# A nanobody against the restriction alleviation protein Lar

The target was Lar, a small restriction alleviation protein from Eubacteriales. Its binding site combined strand residues with the C-terminal tail.

Target sequence: MKWLRNLESLSECDKVGSCPFCGSNDTGYNATKVNGDMGYVVIWCNECKKFYVISRAKITEKMKNSQDVPKGIF

Starting nanobody (VHH): QVQLVESGGGVVQPGRSLRLSCAASGFTSSIVAMGWYRQAPGKQRELVASIFLLNGKTNYADSVKGRFTISRDNSKNTMYLQMNSLKPEDTAVYYCATYVNLEDGSERYWGQGTQVTVSS

Modelled complex:
Amino acid sequence: MKWLRNLESLSECDKVGSCPFCGSNDTGYNATKVNGDMGYVVIWCNECKKFYVISRAKITEKMKNSQDVPKGIF
Amino acid sequence: QVQLVESGGGVVQPGRSLRLSCAASGFTSSIVAMGWYRQAPGKQRELVASIFLLNGKTNYADSVKGRFTISRDNSKNTMYLQMNSLKPEDTAVYYCATYVNLEDGSERYWGQGTQVTVSS
Repeated sequence: MKWLRNLESLSECDKVGSCPFCGSNDTGYNATKVNGDMGYVVIWCNECKKFYVISRAKITEKMKNSQDVPKGIF
Repeated sequence: QVQLVESGGGVVQPGRSLRLSCAASGFTSSIVAMGWYRQAPGKQRELVASIFLLNGKTNYADSVKGRFTISRDNSKNTMYLQMNSLKPEDTAVYYCATYVNLEDGSERYWGQGTQVTVSS
């Protein structure tokens, strides 16, 4: 899974890190609670527009830099 | 195997309405988002409207906001774009798109397109 290191970095350090497809550091995420501490996470690269959805994810207190998904991603 | 088939395009006068449909088939992985794009001659393909399926949130290009509405059938196999108050600048080929979560990331699939022409 190409996004694995990004997901680990997000959960540990609240940073998506570099895009595994193009190497850009211009990346972001959205974390949204749906029920209690569970929800979904979207991660993306603003340069190449690739993204991934984790539809069942624990939303931790470390996730403090969530953004709305930019229109150009999808 | 995977197919997106658009329909509902045509030639209409300014101020009229059209409803586009997108029938999706052959998808075995979860669709996470759907959208409509358009491409006018000599221009890049642009997002018109999208819907994120986990929360139903929609996004619209500023040029269509208030006139176009994206919606989805409860069956999850058909998406629609209601286009009201059409203008000549809406003339384009309209493409349905879906985003499917795969192990290497989300992948976008395109339909073949349907022509919308708005002229007097």

Numbering is sequential along each chain, not an antibody scheme, and target residues are labelled Lar. Initially, CDR3 lay against Lar F51, Y52 and V53, CDR2 covered Lar Y40, all three CDRs met Lar F74, and the framework held Lar K71. Every structure and binding effect described here was computed, not measured.

## The CDRs along Lar's strands

The first candidate combined V32Y, Y99M and G105W. V32 in CDR1 had rested on Lar V53; in CDR3, Y99 had packed against Lar F51 and F74, while G105 grazed Lar W3, F51 and Y52. Predicted affinity was lower than for the starting design. No reliable pose emerged, but methionine may have been a poor substitute for a ring beside two phenylalanines.

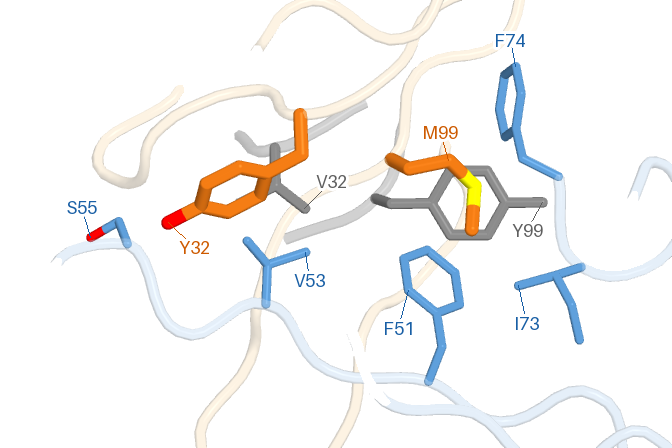
Y99M and V32Y near Lar F51, V53 and F74, with old side chains gray, new ones orange and target residues blue. The close-ups each come from a single predicted structure, whose polar contacts are dashed; only those that persist from model to model count as bonds in the text.

L102H, D104E and S106H altered CDR3, where L102 had brushed Lar Y52, D104 had touched Lar K2, and S106 had hydrogen-bonded to the Lar F51 backbone. Predicted affinity decreased. Those contacts survived, H106 also reached Lar K50, and V32 met Lar F51, so the contacts did not explain the decline.

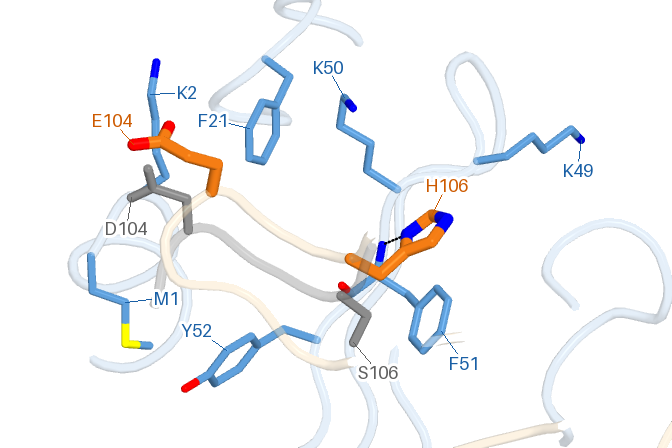
S106H and D104E near Lar K2, K50 and F51.

In CDR2, F52I replaced a ring lying against Lar Y40, V42, V53 and F74, and N55M replaced a hydrogen-bond partner of Lar Y40. The pair was predicted to impair binding. The pose was uncertain, but losing either the broad ring or the polar amide could have been responsible.

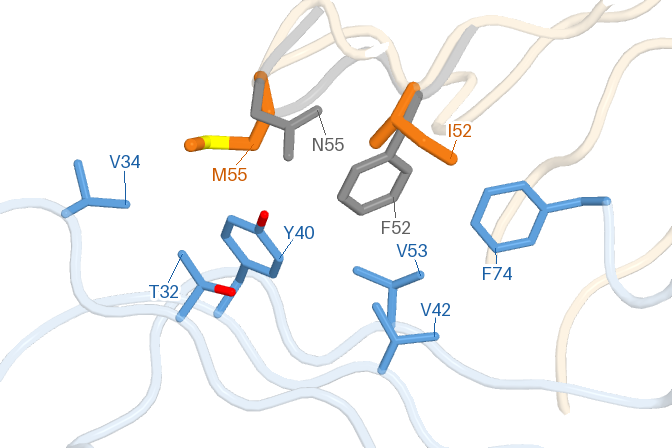
F52I and N55M, overlaid on the earlier pose, near Lar Y40, V42, V53 and F74.

V32L, G105I and S106M enlarged the valine on Lar V53, the lightly engaged glycine and the serine bonded to Lar F51. Predicted affinity was lower. No dependable geometry resulted, although methionine could not have supplied serine's hydroxyl for hydrogen bonding.

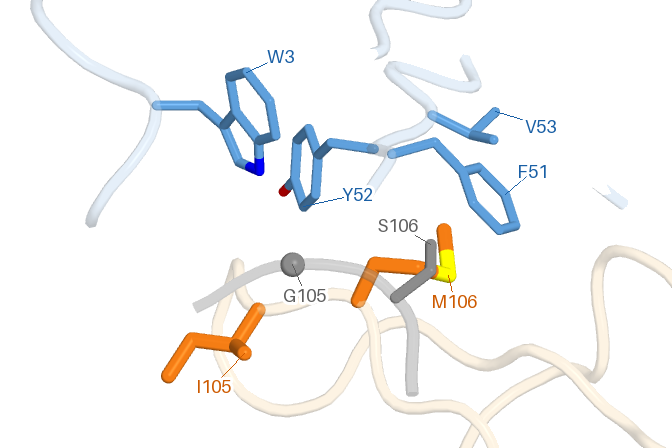
S106M and G105I near Lar W3, F51 and Y52.

A33G removed a CDR1 methyl group from beside Lar F74, while L54P replaced a CDR2 leucine touching Lar Y40 and S55. Together they were predicted to impair binding. The complex was poorly defined; reduced packing or a proline-distorted loop were possible causes.

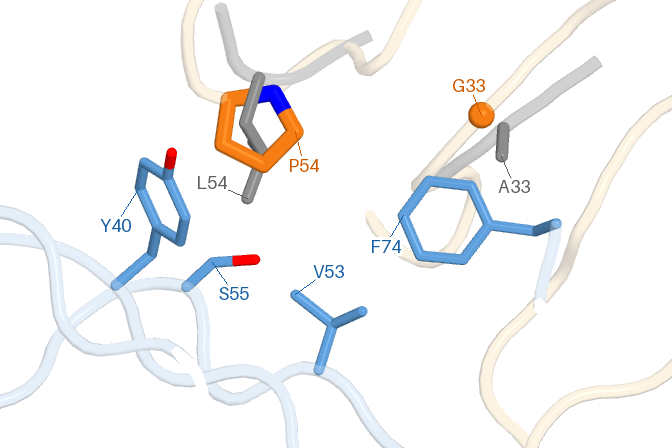
L54P and A33G near Lar Y40, S55 and F74.

L54P was next paired with Y99T, changing the residues on Lar Y40 and S55 and on Lar F51 and F74, respectively. Predicted affinity decreased, and no clear pose formed. Threonine was probably too short to span both phenylalanines, though proline remained a suspect.

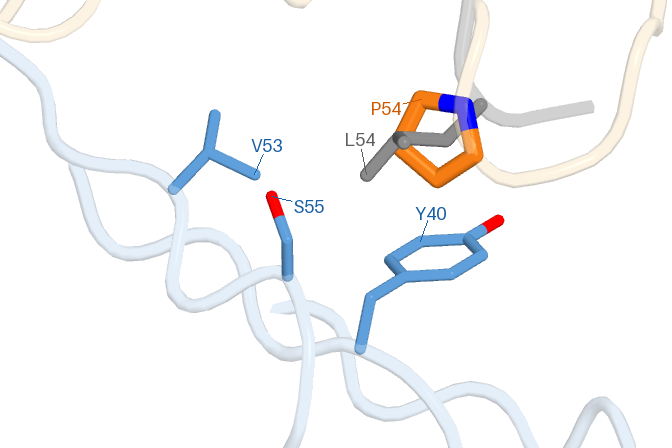
L54P near Lar Y40, V53 and S55.

V32I and L102F added hydrophobic bulk where valine had met Lar V53 and leucine had skimmed Lar Y52. This candidate had lower predicted affinity and an uncertain placement. Every larger residue tried at 32 had accompanied a decline, suggesting limited room, though none was tested alone.

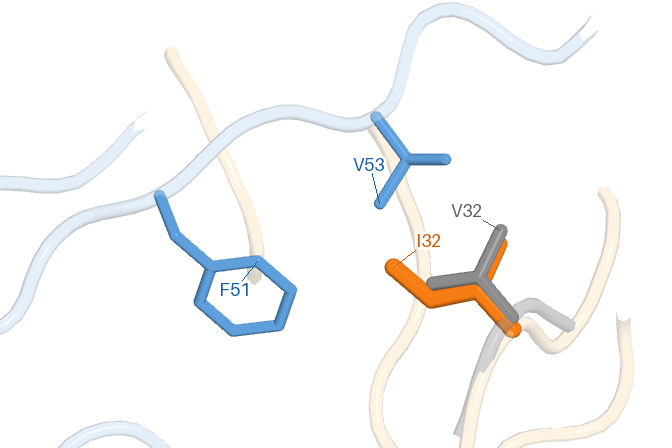
V32I near Lar F51 and V53.

## The interface rim and the Lar F51 and F74 rings

K57R changed a CDR2 lysine in glancing contact with Lar D68, and E107A a CDR3 glutamate with no regular partner. The mutations were predicted to impair binding. The pose was unresolved, and the sparse original contacts offered no explanation.

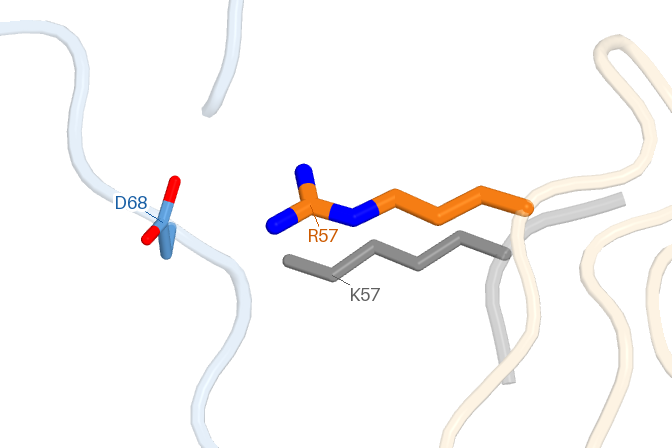
K57R near Lar D68.

S50R and Y99H both bordered Lar F74: serine had bonded to its backbone, and tyrosine had packed against it and Lar F51. Predicted affinity decreased sharply. Without a trustworthy pose, crowding by arginine and histidine's smaller, more polar ring were only plausible explanations.

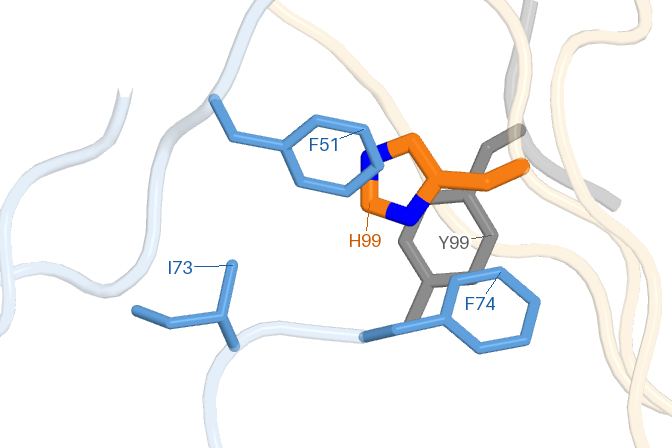
Y99H near Lar F51, I73 and F74.

A33G, Y99I and G105P changed two residues lying against Lar F74 and the glycine near Lar W3. Predicted affinity was far lower, with no settled arrangement. Thinner packing around Lar F74 and a constrained CDR3 backbone may both have contributed.

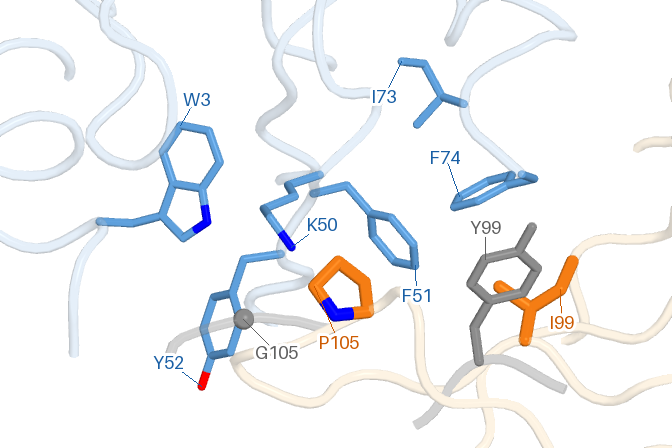
Y99I and G105P near Lar W3, F51 and F74.

Y99W and G105A, still made on the starting design, enlarged the ring on Lar F51 and F74 and added a methyl to the loosely engaged glycine. They were predicted to improve binding, giving a new best design so far. W99 kept both phenylalanine contacts, and A105 reached Lar F21. V32 added packing on Lar F51, and hydrogen bonds appeared from the L102 backbone to Lar Y52 and from D104 to the Lar K2 backbone. The broad indole plausibly covered the aromatic patch better, although neither mutation was isolated.

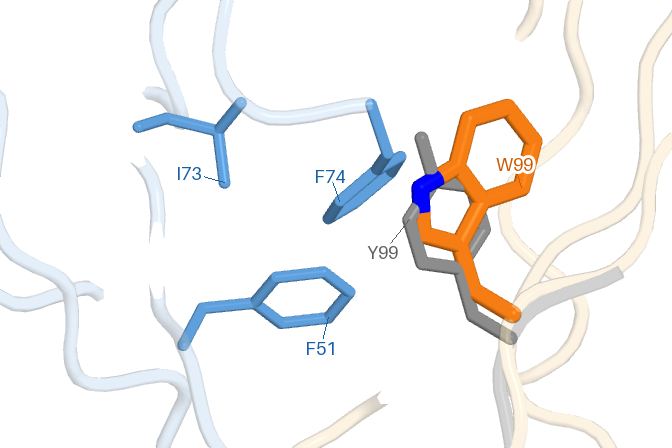
Y99W near Lar F51, I73 and F74.

## Lar's strand edge and C-terminal tail

On that background came N59T and N101Q. N59 had touched Lar K71, while N101 had lain against Lar Y52 and V53 and bonded to the latter's backbone. Predicted affinity increased, and both mutations were kept. The new residues made the same contacts, and the L102 hydrogen bond disappeared, leaving the gain unexplained. Glutamine did preserve an amide suited to bonding with an exposed strand edge.

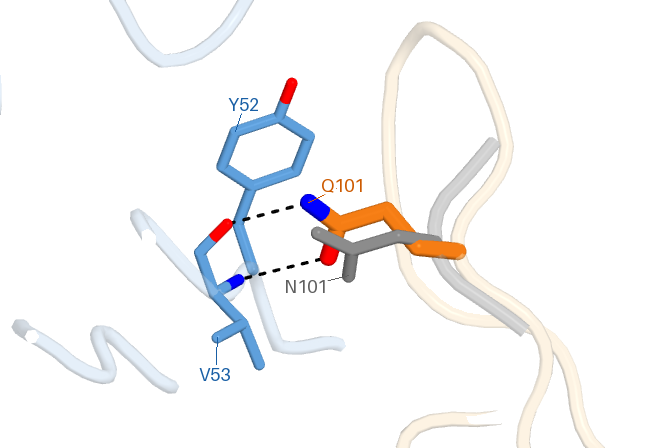
N101Q near Lar Y52 and V53.

S50V, W99Y and A105W replaced the serine bonded to Lar F74, the indole on Lar F51 and F74, and the alanine on Lar F21. Predicted affinity was essentially unchanged, and none was carried forward. V50 packed against Lar F74, Y99 retained both partners, and W105 touched Lar F21 and K50. Elsewhere, L47 gained Lar F74, A33 lost it, and F52 exchanged Lar Y40 for Lar F51 and V69. Gains and losses may have cancelled.

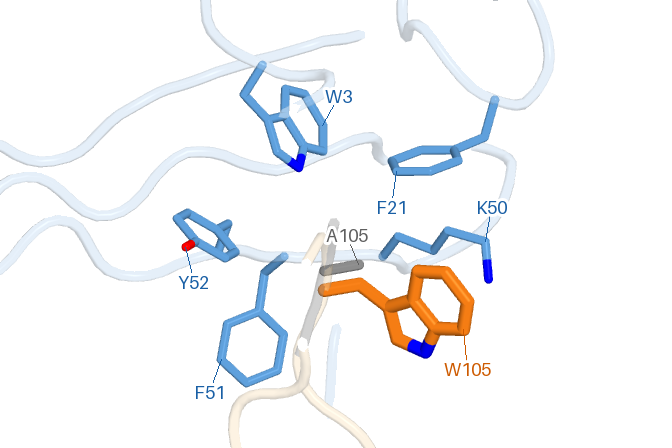
A105W near Lar W3, F21 and K50.

A33W, S50V and L102F changed the alanine touching Lar F74, the serine bonded to its backbone, and the leucine grazing Lar Y52. Predicted affinity was higher, and this became the best design so far. W33 spanned Lar V42, F51, V53 and F74. V50 and framework L47 packed against Lar F74, framework Y37 bonded to its backbone, and F102 found no lasting partner. F52 gave up Lar V42 and F74, and D104 lost a backbone bond to Lar W3. Fuller burial of the hydrophobic patch probably outweighed these losses, though the credit belonged to the combination.

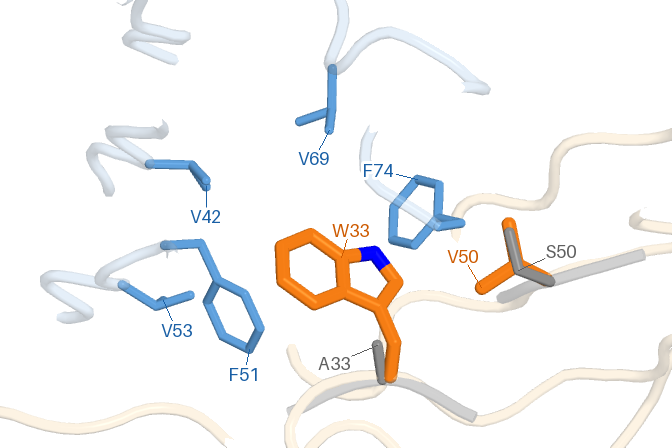
A33W and S50V near Lar V42, F51, V53 and F74.

## The aromatic centre and its flanks

W33I, W99T and Q101N shrank both tryptophans on Lar F51 and F74 and the glutamine bonded to Lar V53. They were predicted to impair binding severely, and no credible pose remained. Since asparagine had earlier made the same contacts as glutamine, losing the rings seemed the likelier cause.

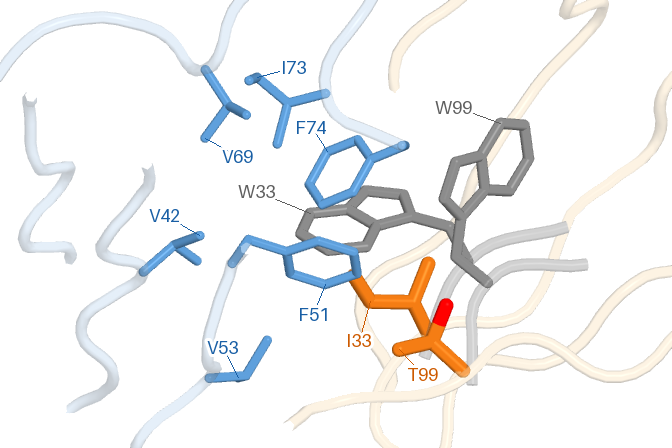
W33I and W99T near Lar V42, F51, V53 and F74.

T28I, K57R and A105G followed. In the best design so far, neither T28 in CDR1 nor A105 had a persistent contact, while K57 formed a salt bridge with Lar D68. Predicted affinity increased, and all three were retained. Neither I28 nor R57 engaged Lar steadily, G105 brushed Lar F21, and S106 gained a backbone hydrogen bond to Lar K50. Glycine may have let CDR3 settle against the strand, but the contacts explained the gain only partly.

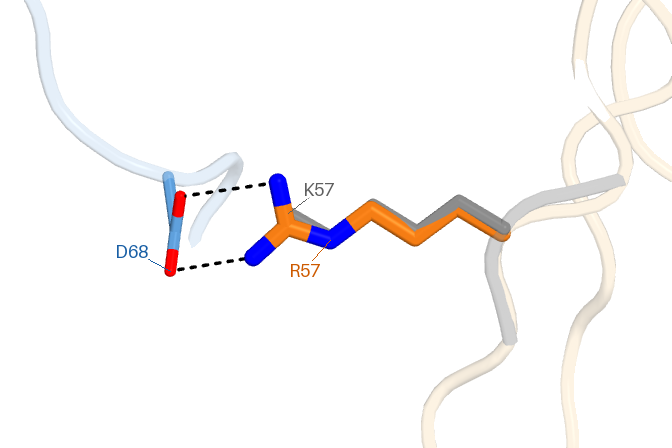
K57R near Lar D68.

F52W, Q101F and E107V replaced the ring on Lar Y40 and V53, the amide bonded to Lar V53, and a glutamate skimming Lar F51. Predicted affinity decreased steeply. The pose was unreliable, but phenylalanine could not have offered a side-chain hydrogen bond, and W52 may have crowded W33.

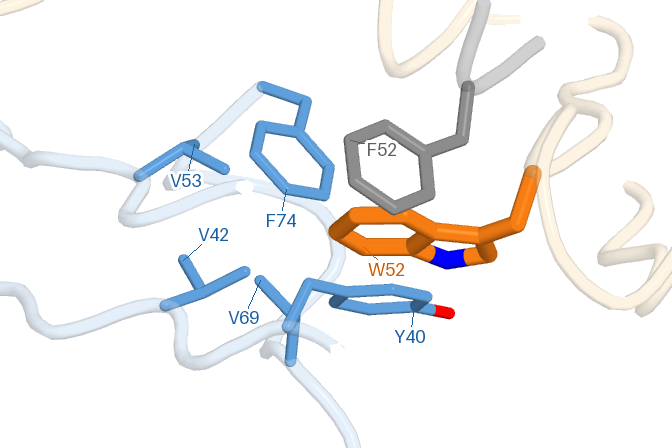
F52W near Lar Y40, V42, V53 and F74.

## The assembled interface

The best design overall carried T28I, A33W, S50V, K57R, N59T, Y99W, N101Q and L102F, with position 105 back at glycine. Its predicted affinity was far higher than the starting design's, and its interface was modelled with confidence.

Final sequence: QVQLVESGGGVVQPGRSLRLSCAASGFISSIVWMGWYRQAPGKQRELVAVIFLLNGRTTYADSVKGRFTISRDNSKNTMYLQMNSLKPEDTAVYYCATWVQFEDGSERYWGQGTQVTVSS

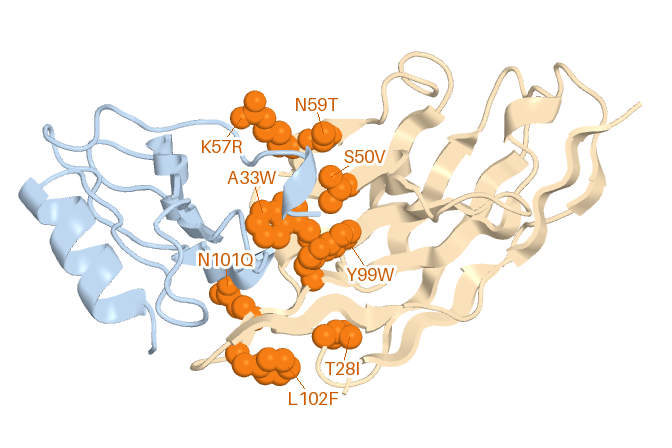
The final complex, with Lar pale blue, the nanobody pale orange and side chains differing from the start as orange spheres.

The predictions favored large aromatics over Lar F51 and F74: tryptophan at 33 and tryptophan or tyrosine at 99, flanked by hydrophobic V32, L47 and V50, with F52 and L54 covering Lar Y40. Around this core they favored polar anchors: an amide at 101 and serine at 106 for the strand backbone, N55 for Lar Y40, Y37 for the Lar F74 backbone, and D62 and the Y60 backbone for Lar K71.

They disfavored candidates with smaller residues at 99, glycine or isoleucine at 33, extra bulk at 32 or 106, arginine at 50, replacements for F52, proline at 54 or phenylalanine at 101. Because mutations always came in groups, each positional preference remained an inference.